The binder, a nanobody, covered a largely nonpolar surface on a DUF3168 domain-containing protein from Burkholderiales. This surface consisted of two helical segments and an adjoining loop with accessible backbone groups, with a few charged side chains nearby. All structures and binding effects described here came from computation, and none was measured.

Target sequence: MSASDALREFLIPLLTGWKIQLGRWVDSAKTDRFAVIRPAGGAPAELVRRPQFSLMLIGALNEPAQTAQAAADAIVEAMRASSGSLVFLQPGEPVFWATDDGRPVFEIAVSAITI

Starting nanobody sequence: EVQLLESGGGLVQPGGSLRLSCAASGFTFRFYLMSWVRQAPGKGPEWVSGIAAILGEKYYADSVQGRFTISRDNSKNTLYLQMNSLRAEDTAVYYCARGSKKSNDPVSPKLEFDSRGQGTLVTVSS

Folding the sequences together gives this model.
Amino acid sequence: MSASDALREFLIPLLTGWKIQLGRWVDSAKTDRFAVIRPAGGAPAELVRRPQFSLMLIGALNEPAQTAQAAADAIVEAMRASSGSLVFLQPGEPVFWATDDGRPVFEIAVSAITI
Amino acid sequence: EVQLLESGGGLVQPGGSLRLSCAASGFTFRFYLMSWVRQAPGKGPEWVSGIAAILGEKYYADSVQGRFTISRDNSKNTLYLQMNSLRAEDTAVYYCARGSKKSNDPVSPKLEFDSRGQGTLVTVSS
């Protein structure tokens, strides 16, 4: 299982109804919410690979930013509480910005550590 | 490990109401989609309702829409199903189920789940 697949599987139970996308955000209906996983590089350690990702949580156009913020905060909490996994996900704090058309975005830098 | 314990079933007349509860333990309840699934005698399982983990959005099968209300209390690790306007065809064993990691599509009538309880019997009969 790739690190991006592990991140996707981690998100699935947390993000019911969200469109989870790899690589590039593809916009759709105004009411859709997106979780976009973008590879961000990362130098492998000798025995442990540490792939880096940008995880963008993109809210629906007409939703308060607090809705996407709650999802981002819960994901960070879930990653930090995770144990016993073959893949460890280390999140940074969410950073807020907005798309050109005004969707809220909470972006989380994620390091994956496979053993 | 994962434990799901349903309660609140019983015998009720058509048009009546029941409230089911599911006590959850052995996992971090607030991080999971939770569902109710029912199985009538001699039939296969039928998904009834689901509630999203983080934002708490609620989903219903067409057969129960407008009559049943799903809810959760994350501080008590408890899932609920309020069943109103009960009909004979609602007679079944009702199971609490935890969502799986295979799909996050909330409108699919075949939501995947990876754990369920022993069930509670609801009988709707005059």
């Amino acid at each position: 299982m790739s690190a991006s697949d592990a991140l996707r599987e981690f998100l699935i139970p947390l993000l019911t109804g969200w469109k989870i996308q790899l690589g590039r955000w593809v916009d759709s209906a105004k009411t859709d919410r997106f979780a976009v996983i973008r590879p961000a590089g990362g130098a492998p350690a000798e025995l442990v690979r540490r792939p880096q990702f940008s995880l963008m949580l993109i809210g629906a156009l007409n939703e308060p930013a607090q809705t996407a913020q709650a999802a981002a905060d819960a994901i960070v909490e879930a990653m930090r509480a995770s144990s016993g996994s073959l893949v460890f996900l280390q999140p940074g704090e969410p950073v807020f910005w907005a798309t050109d058309d005004g969707r809220p975005v909470f972006e989380i830098a994620v390091s994956a550590i496979t053993i | 490990e994962v434990q799901l314990l349903e309660s609140g079933g019983g015998l009720v007349q058509p048009g009546g109401s029941l409230r089911l509860s599911c006590a959850a333990s052995g996992f971090t309840f607030r991080f999971y989609l939770m569902s109710w699934v029912r199985q009538a005698p001699g039939k296969g399982p039928e998904w009834v309702s689901g509630i999203a983990a983080i934002l708490g959005e609620k989903y219903y099968a067409d057969s129960v829409q407008g009559r049943f209300t799903i809810s959760r209390d994350n501080s008590k690790n408890t899932l609920y199903l309020q069943m109103n306007s009960l009909r004979a065809e609602d007679t079944a064993v009702y199971y609490c189920a935890r969502g799986s990691k295979k799909s996050n599509d909330p409108v699919s009538p075949k939501l995947e789940f990876d754990s369920r309880g022993q069930g509670t019997l609801v009988t709707v009969s005059s």

Residues are numbered sequentially along each chain, not by an antibody scheme. On the target, one helix supplied I12, P13 and L14, the loop ran from L15 to W18, and the other helix supplied T67, A71, A74 and A78. The nanobody's CDR1 lay across both helices, CDR2 reached the helices and the loop, and CDR3 followed the end of the first helix into the loop. Each step was made on the best design so far and compared with it.

## Step 1: I54Y

In CDR2, I54 rested against target L14, A71 and A74 and was replaced by tyrosine. The edit was predicted to be deleterious and was dropped. The variant could not be placed reliably on the target, but a long aromatic side chain probably fitted poorly where a compact aliphatic one had bridged the helices.

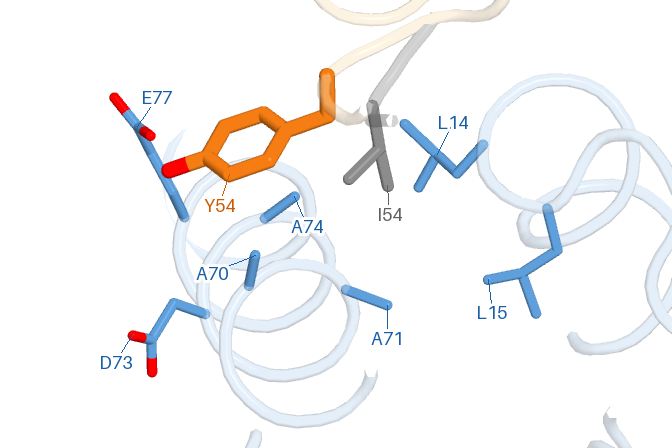
The I54Y edit near target L14, A71 and A74, with the old side chain in gray, the new one in orange and target residues in blue. Each close-up shows one of several predicted models, with close polar atoms joined by dashes; the discussion ignores those that don't recur across predictions.

## Step 2: A52H, L55Y and P106L

Three binder residues were enlarged: A52, which touched target T16; L55, which touched T67; and P106 in CDR3, which lay on T16 and G17. The variant was a poorer predicted binder and was set aside. Its contacts were uncertain. Crowding against the target loop was plausible, although no single edit could be blamed.

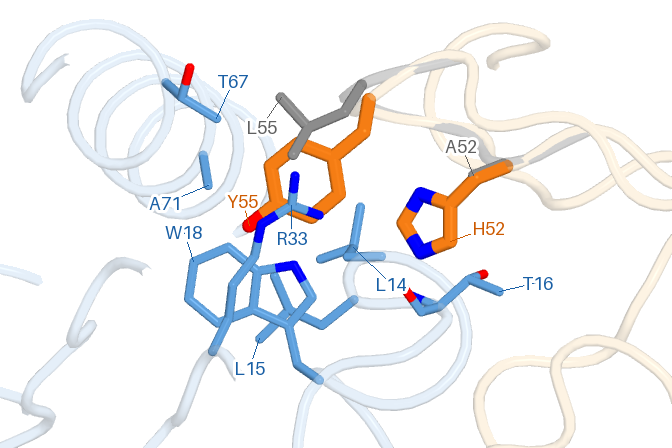
L55Y and A52H, overlaid on the earlier design's pose, with target T16, W18 and T67.

## Step 3: F31V, Y32M and Y59H

In CDR1, F31 contacted target L14, E77 and A78, and Y32 lay against P13, while Y59 in CDR2 only grazed T16. Replacing all three had a strongly negative predicted effect, and the starting design was retained. No dependable binding geometry emerged. Losing two aromatic rings may have reduced coverage of the helices, but the edit at position 59 could also have contributed.

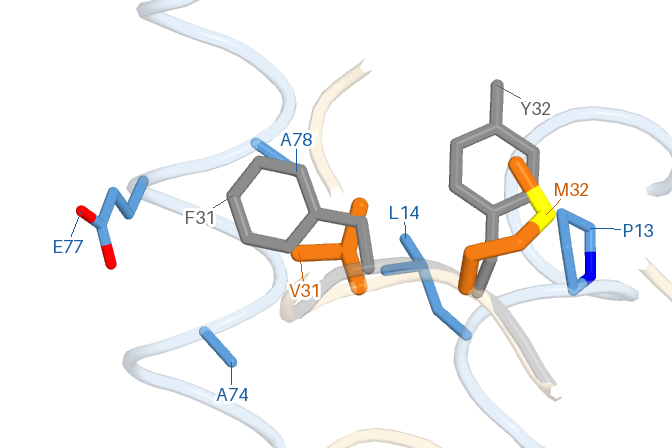
F31V and Y32M, superimposed on the earlier pose, with target P13, L14 and A78.

## Step 4: L55I

Binder L55, which leaned on target T67, was exchanged for its isomer isoleucine. Predicted affinity was lower, so leucine stayed. The new side chain's contacts could not be established. Because size and hydrophobicity hardly changed, branching closer to the backbone may have suited this part of CDR2 less well.

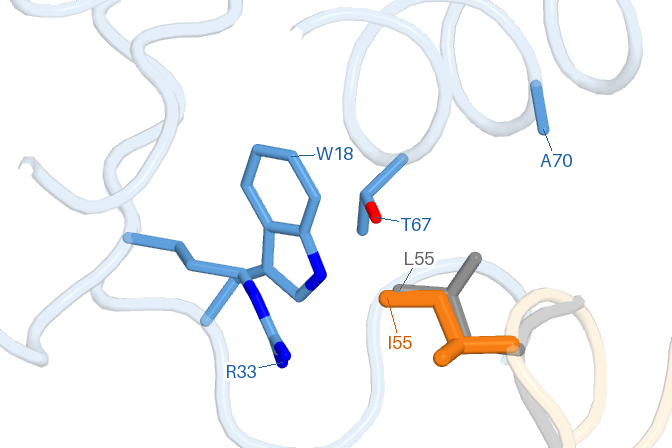
L55I with target W18, R33, T67 and A70.

## Step 5: Y59R

Arginine replaced binder Y59, which had only marginal contact with target T16. This variant was predicted to bind far worse and was discarded. It had no well-defined placement, and the slight original contact did not explain so large a loss. Tyrosine may have supported the nanobody's own loops, or the added positive charge may have been unfavorable.

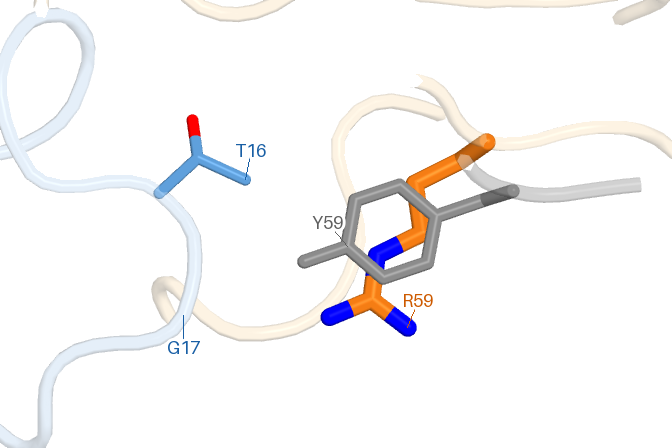
Y59R with target T16 and G17.

## Step 6: F31L, Y32L and N104W

Leucines replaced the CDR1 aromatics that covered target P13, L14, E77 and A78, and tryptophan replaced N104 in CDR3. That asparagine had touched target I12 and L15 and hydrogen-bonded to the backbone of L15 and W18, while its own backbone bonded to that of G17. The combination was predicted to be strongly deleterious and was not kept. The modelled complex was unreliable. Tryptophan cannot reproduce the compact donor and acceptor pair of an amide, a likely cost that could not be separated from the CDR1 edits.

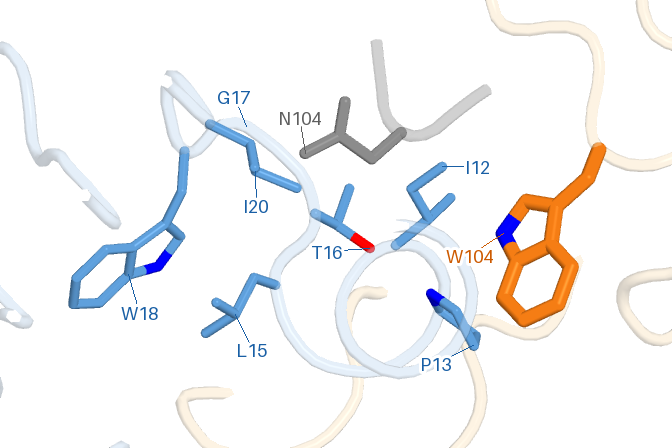
N104W, overlaid on the earlier pose, with target I12, L15, G17 and W18.

## Step 7: L33S, I54Y and E57Q

Before these edits, binder L33 brushed target P13 and T16, I54 sat against L14, A71 and A74, and binder E57 formed a salt bridge with target R33. The result was a much poorer predicted binder, which was rejected. New contacts could not be assigned. I54Y had already been unfavorable alone, and removing the charge that paired with target R33 may have added to the loss.

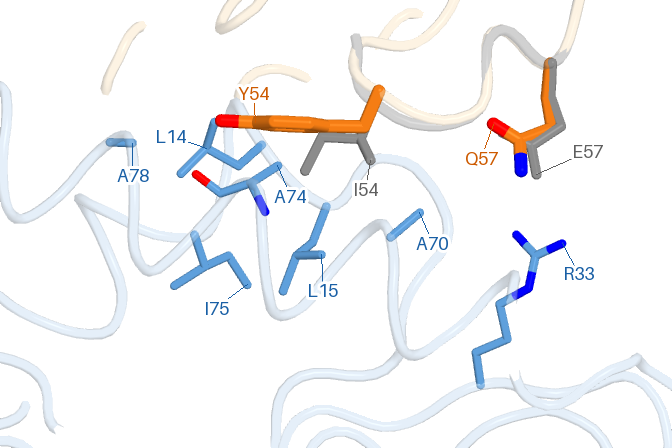
I54Y and E57Q, laid onto the earlier pose, with target L14, R33 and A74.

## Step 8: R30N

R30 in CDR1, the salt-bridge partner of target E77, became asparagine. The predicted effect was negative, and arginine was retained. Although the variant's position on the target was unresolved, a short neutral side chain could not have preserved the ion pair, which may have helped to hold this design in place.

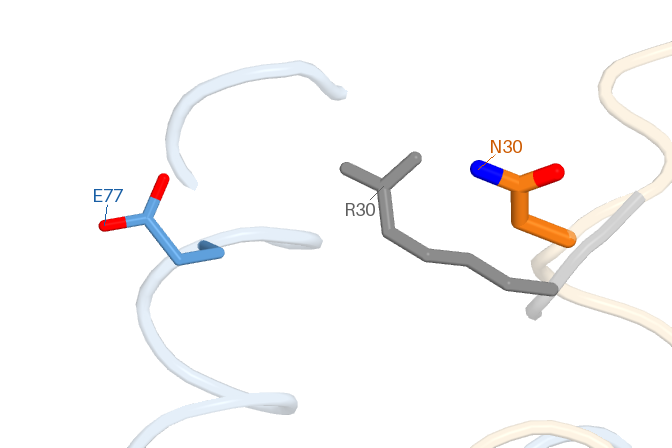
R30N with target E77.

## Step 9: S103G

Glycine replaced S103, a CDR3 residue in glancing contact with target I12. Predicted affinity was far lower, and the edit was dropped. No trustworthy arrangement of the complex was obtained, and the old contact offered little explanation. Glycine may have loosened the backbone immediately before binder N104 and its hydrogen bonds.

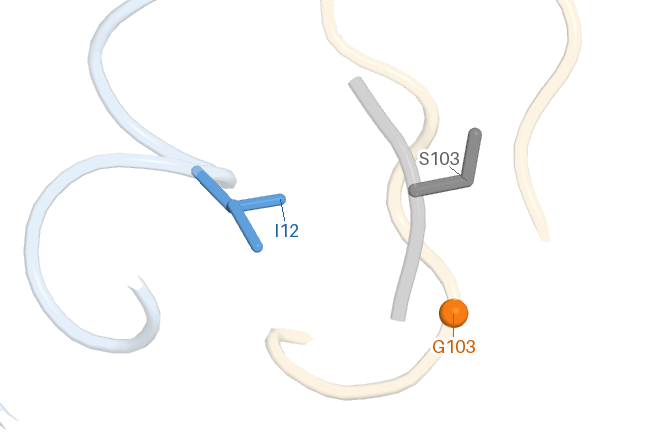
S103G with target I12.

## Step 10: A52R

The methyl group of binder A52, which sat against target T16, gave way to a long, charged arginine side chain. The edit was predicted to be highly deleterious, leaving the starting design in place. Where the arginine would lie remained unclear. Together with the histidine variant in step 2, this suggested limited room beside the target loop, and repulsion from target R33 was also possible.

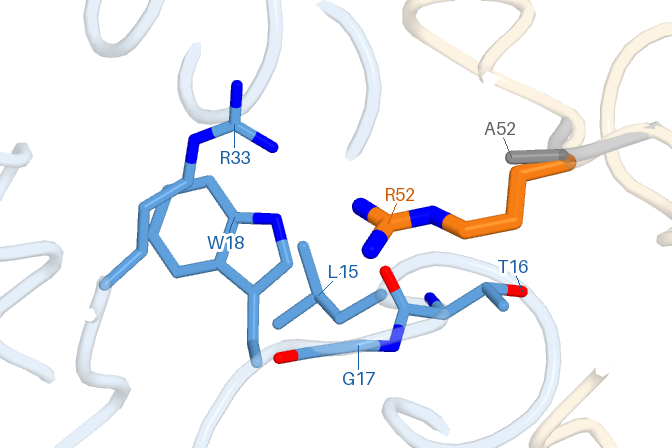
A52R, superimposed on the earlier pose, with target T16, W18 and R33.

## Step 11: K101P

K101 in CDR3, which lay against target P13, was changed to proline. The edit was predicted to be beneficial, and the variant became the best design so far. P101 only skimmed target E9, I12 and P13. Elsewhere, binder I54 gained contact with target I75, F31 exchanged E77 for A81, and L55 lost T67. Since proline added little direct contact, it probably acted by restricting CDR3 and letting the nanobody settle differently on the helices.

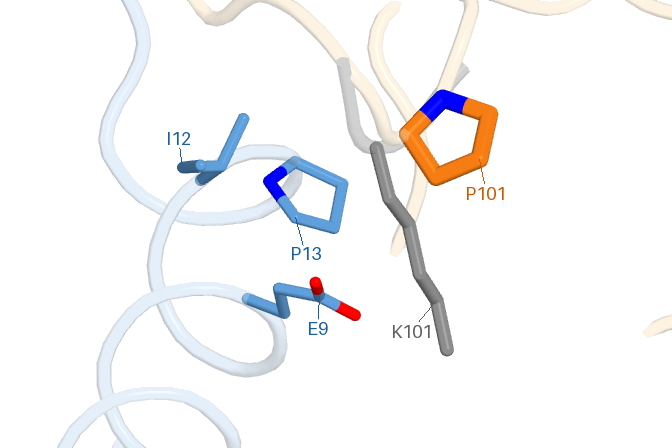
K101P with target E9, I12 and P13.

## Step 12: R30S

In the proline-containing design, binder R30 made only faint contact with target E77 and A81, and it was replaced by serine. The variant was predicted to bind better and was carried forward. S30 had no persistent target contact, and binder F31 lost its contact with A81. With the salt bridge already gone, a long flexible arginine may have offered little. The contrast with R30N could therefore have reflected the changed background, the different replacement, or both.

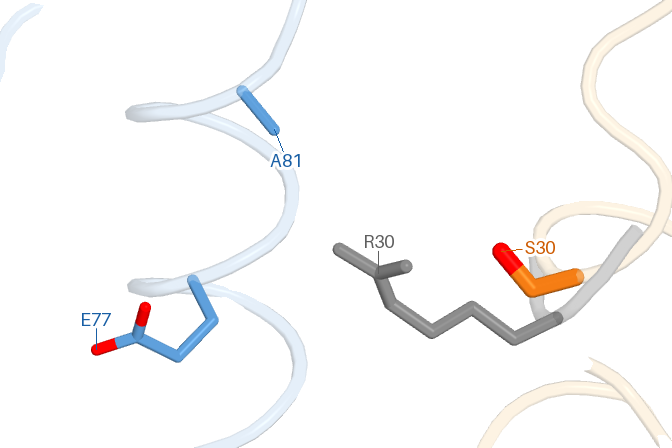
R30S with target E77 and A81.

## Step 13: Y32V, I54Y and N104L

These edits altered binder Y32, on target P13; I54, now against L14, L15, A71, A74 and I75; and N104, hydrogen-bonded to the target loop. The predicted effect was strongly negative, and none was kept. The variant lacked a credible bound position. It repeated the unfavorable tyrosine at 54 and removed both an aromatic ring and the amide at 104, so several causes were plausible.

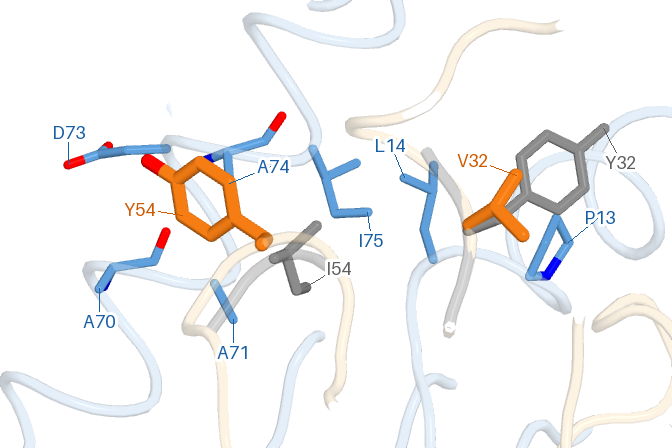
I54Y and Y32V, overlaid on the earlier pose, with target P13, L14, A71 and A74.

## Step 14: P101K

Binder P101, in light contact with target I12 and P13, was returned to lysine while S30 remained. The reversion was predicted to bind much worse, so proline stayed. The lysine's contacts could not be defined. The result supported a conformational role for proline and suggested that the lysine-containing design had depended on binder R30, consistent with step 8.

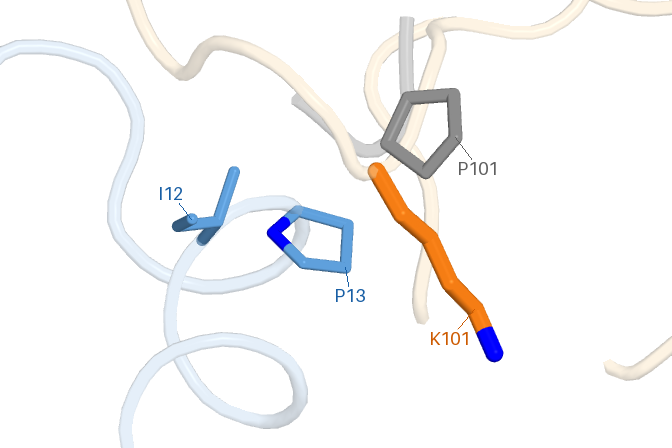
P101K with target I12 and P13.

## Step 15: D105Q

D105 in CDR3, which scarcely reached target T16, became glutamine. Predicted affinity was lower than for the best design so far, and aspartate was kept. Q105 made the same marginal contact, so the contacts did not explain the difference. Aspartate may have helped to shape the loop between binder N104 and P106.

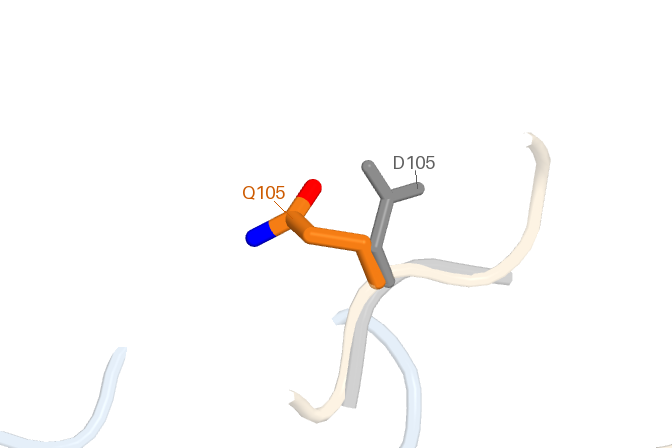
D105Q, with no target residue close enough to be drawn.

## Step 16: Y32I

Isoleucine was substituted for binder Y32, which rested on target P13. This gave a poorer predicted binder and was not adopted. I32 still touched P13, but binder I54 lost contact with target I75. Aromatic faces pair well with proline rings, and a branched side chain may have shifted the fit enough to affect CDR2.

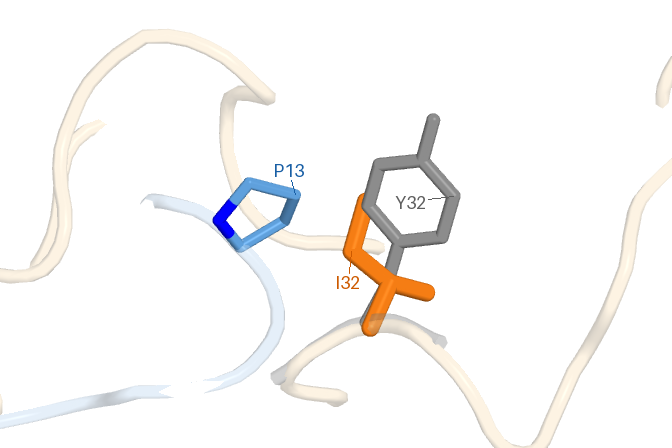
Y32I with target P13.

## Step 17: F31L, L33I and I54V

Three hydrophobic binder residues were exchanged conservatively: F31, on target L14 and A78; L33, now on T16; and I54, on L14, L15, A71, A74 and I75. Together the edits were predicted to be strongly deleterious, and they were discarded. L31 and I33 kept the same partners, but V54 did not reach I75, and binder Y32 lost its contact with P13. The smaller side chains at 31 and 54 probably filled the interface less completely, although their individual effects were not isolated.

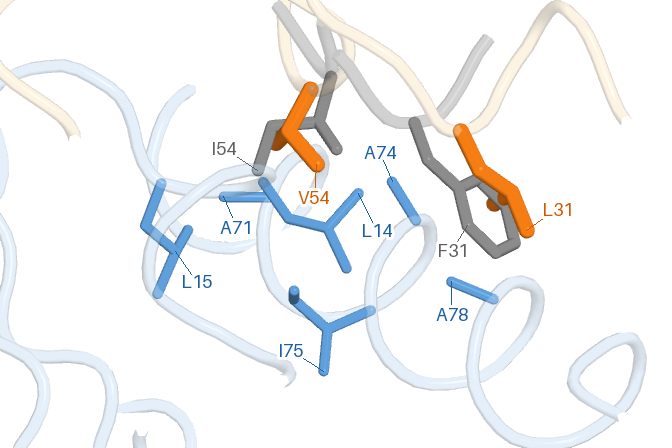
I54V and F31L with target L14, A74, I75 and A78.

## Step 18: L33F, S108E and P109L

Binder L33 contacted target T16, whereas S108 and P109 in CDR3 had no lasting contact with the target. With all three replaced, predicted affinity was higher, and the variant became the best design so far. F33 remained against T16, L109 now joined it there, and E108 made no stable target contact. Fuller nonpolar packing around T16 was a likely reason, but the gain belonged to the set of edits.

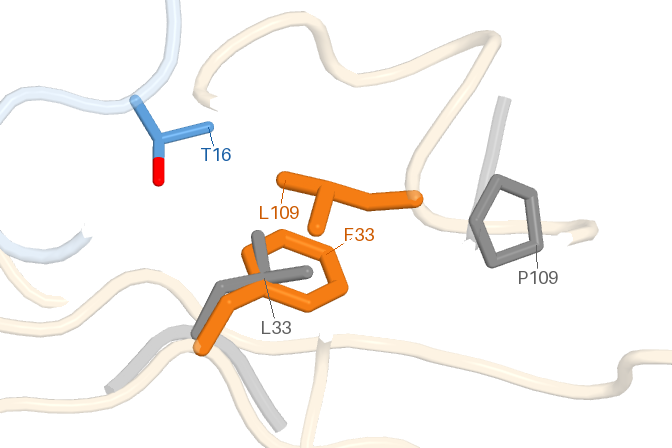
L33F and P109L with target T16.

## The best design overall

The design from step 18 was the best overall and a far better predicted binder than the start. It carried R30S, L33F, K101P, S108E and P109L, and its interface was modelled with confidence.

Final sequence: EVQLLESGGGLVQPGGSLRLSCAASGFTFSFYFMSWVRQAPGKGPEWVSGIAAILGEKYYADSVQGRFTISRDNSKNTLYLQMNSLRAEDTAVYYCARGSPKSNDPVELKLEFDSRGQGTLVTVSS

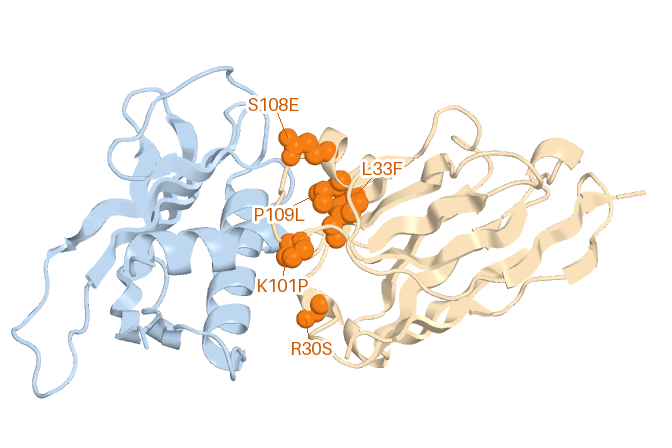
The whole final complex, with the target in pale blue, the binder in pale orange and side chains that differ from the start as orange spheres.

## What this target wants from a binder

On the target helices, the predictions favored closely fitted hydrophobic side chains. Binder I54 spanned target L14, L15, A71, A74 and I75, flanked by A53 on L14 and L55 on A70 and A71. The aromatic F31 covered target L14 and A78, and Y32 covered P13.

At the target loop, they favored binder N104 for hydrogen bonds to the backbone, a small residue at 52, and nonpolar F33, P106 and L109 around target T16. Binder E57 kept its salt bridge with target R33, although it lay near the like-charged E63. Evidence for positions 31, 33, 57, 104, 106 and 109 came only from contacts and combined edits.

Binder residues with little direct contact also mattered: the predictions favored P101, Y59, S103 and D105, and serine at 30 once P101 was present. They argued against tyrosine at 54, bulk at 52, isoleucine at 32 or 55, glycine at 103, and combinations that shrank the hydrophobic side chains covering the helices.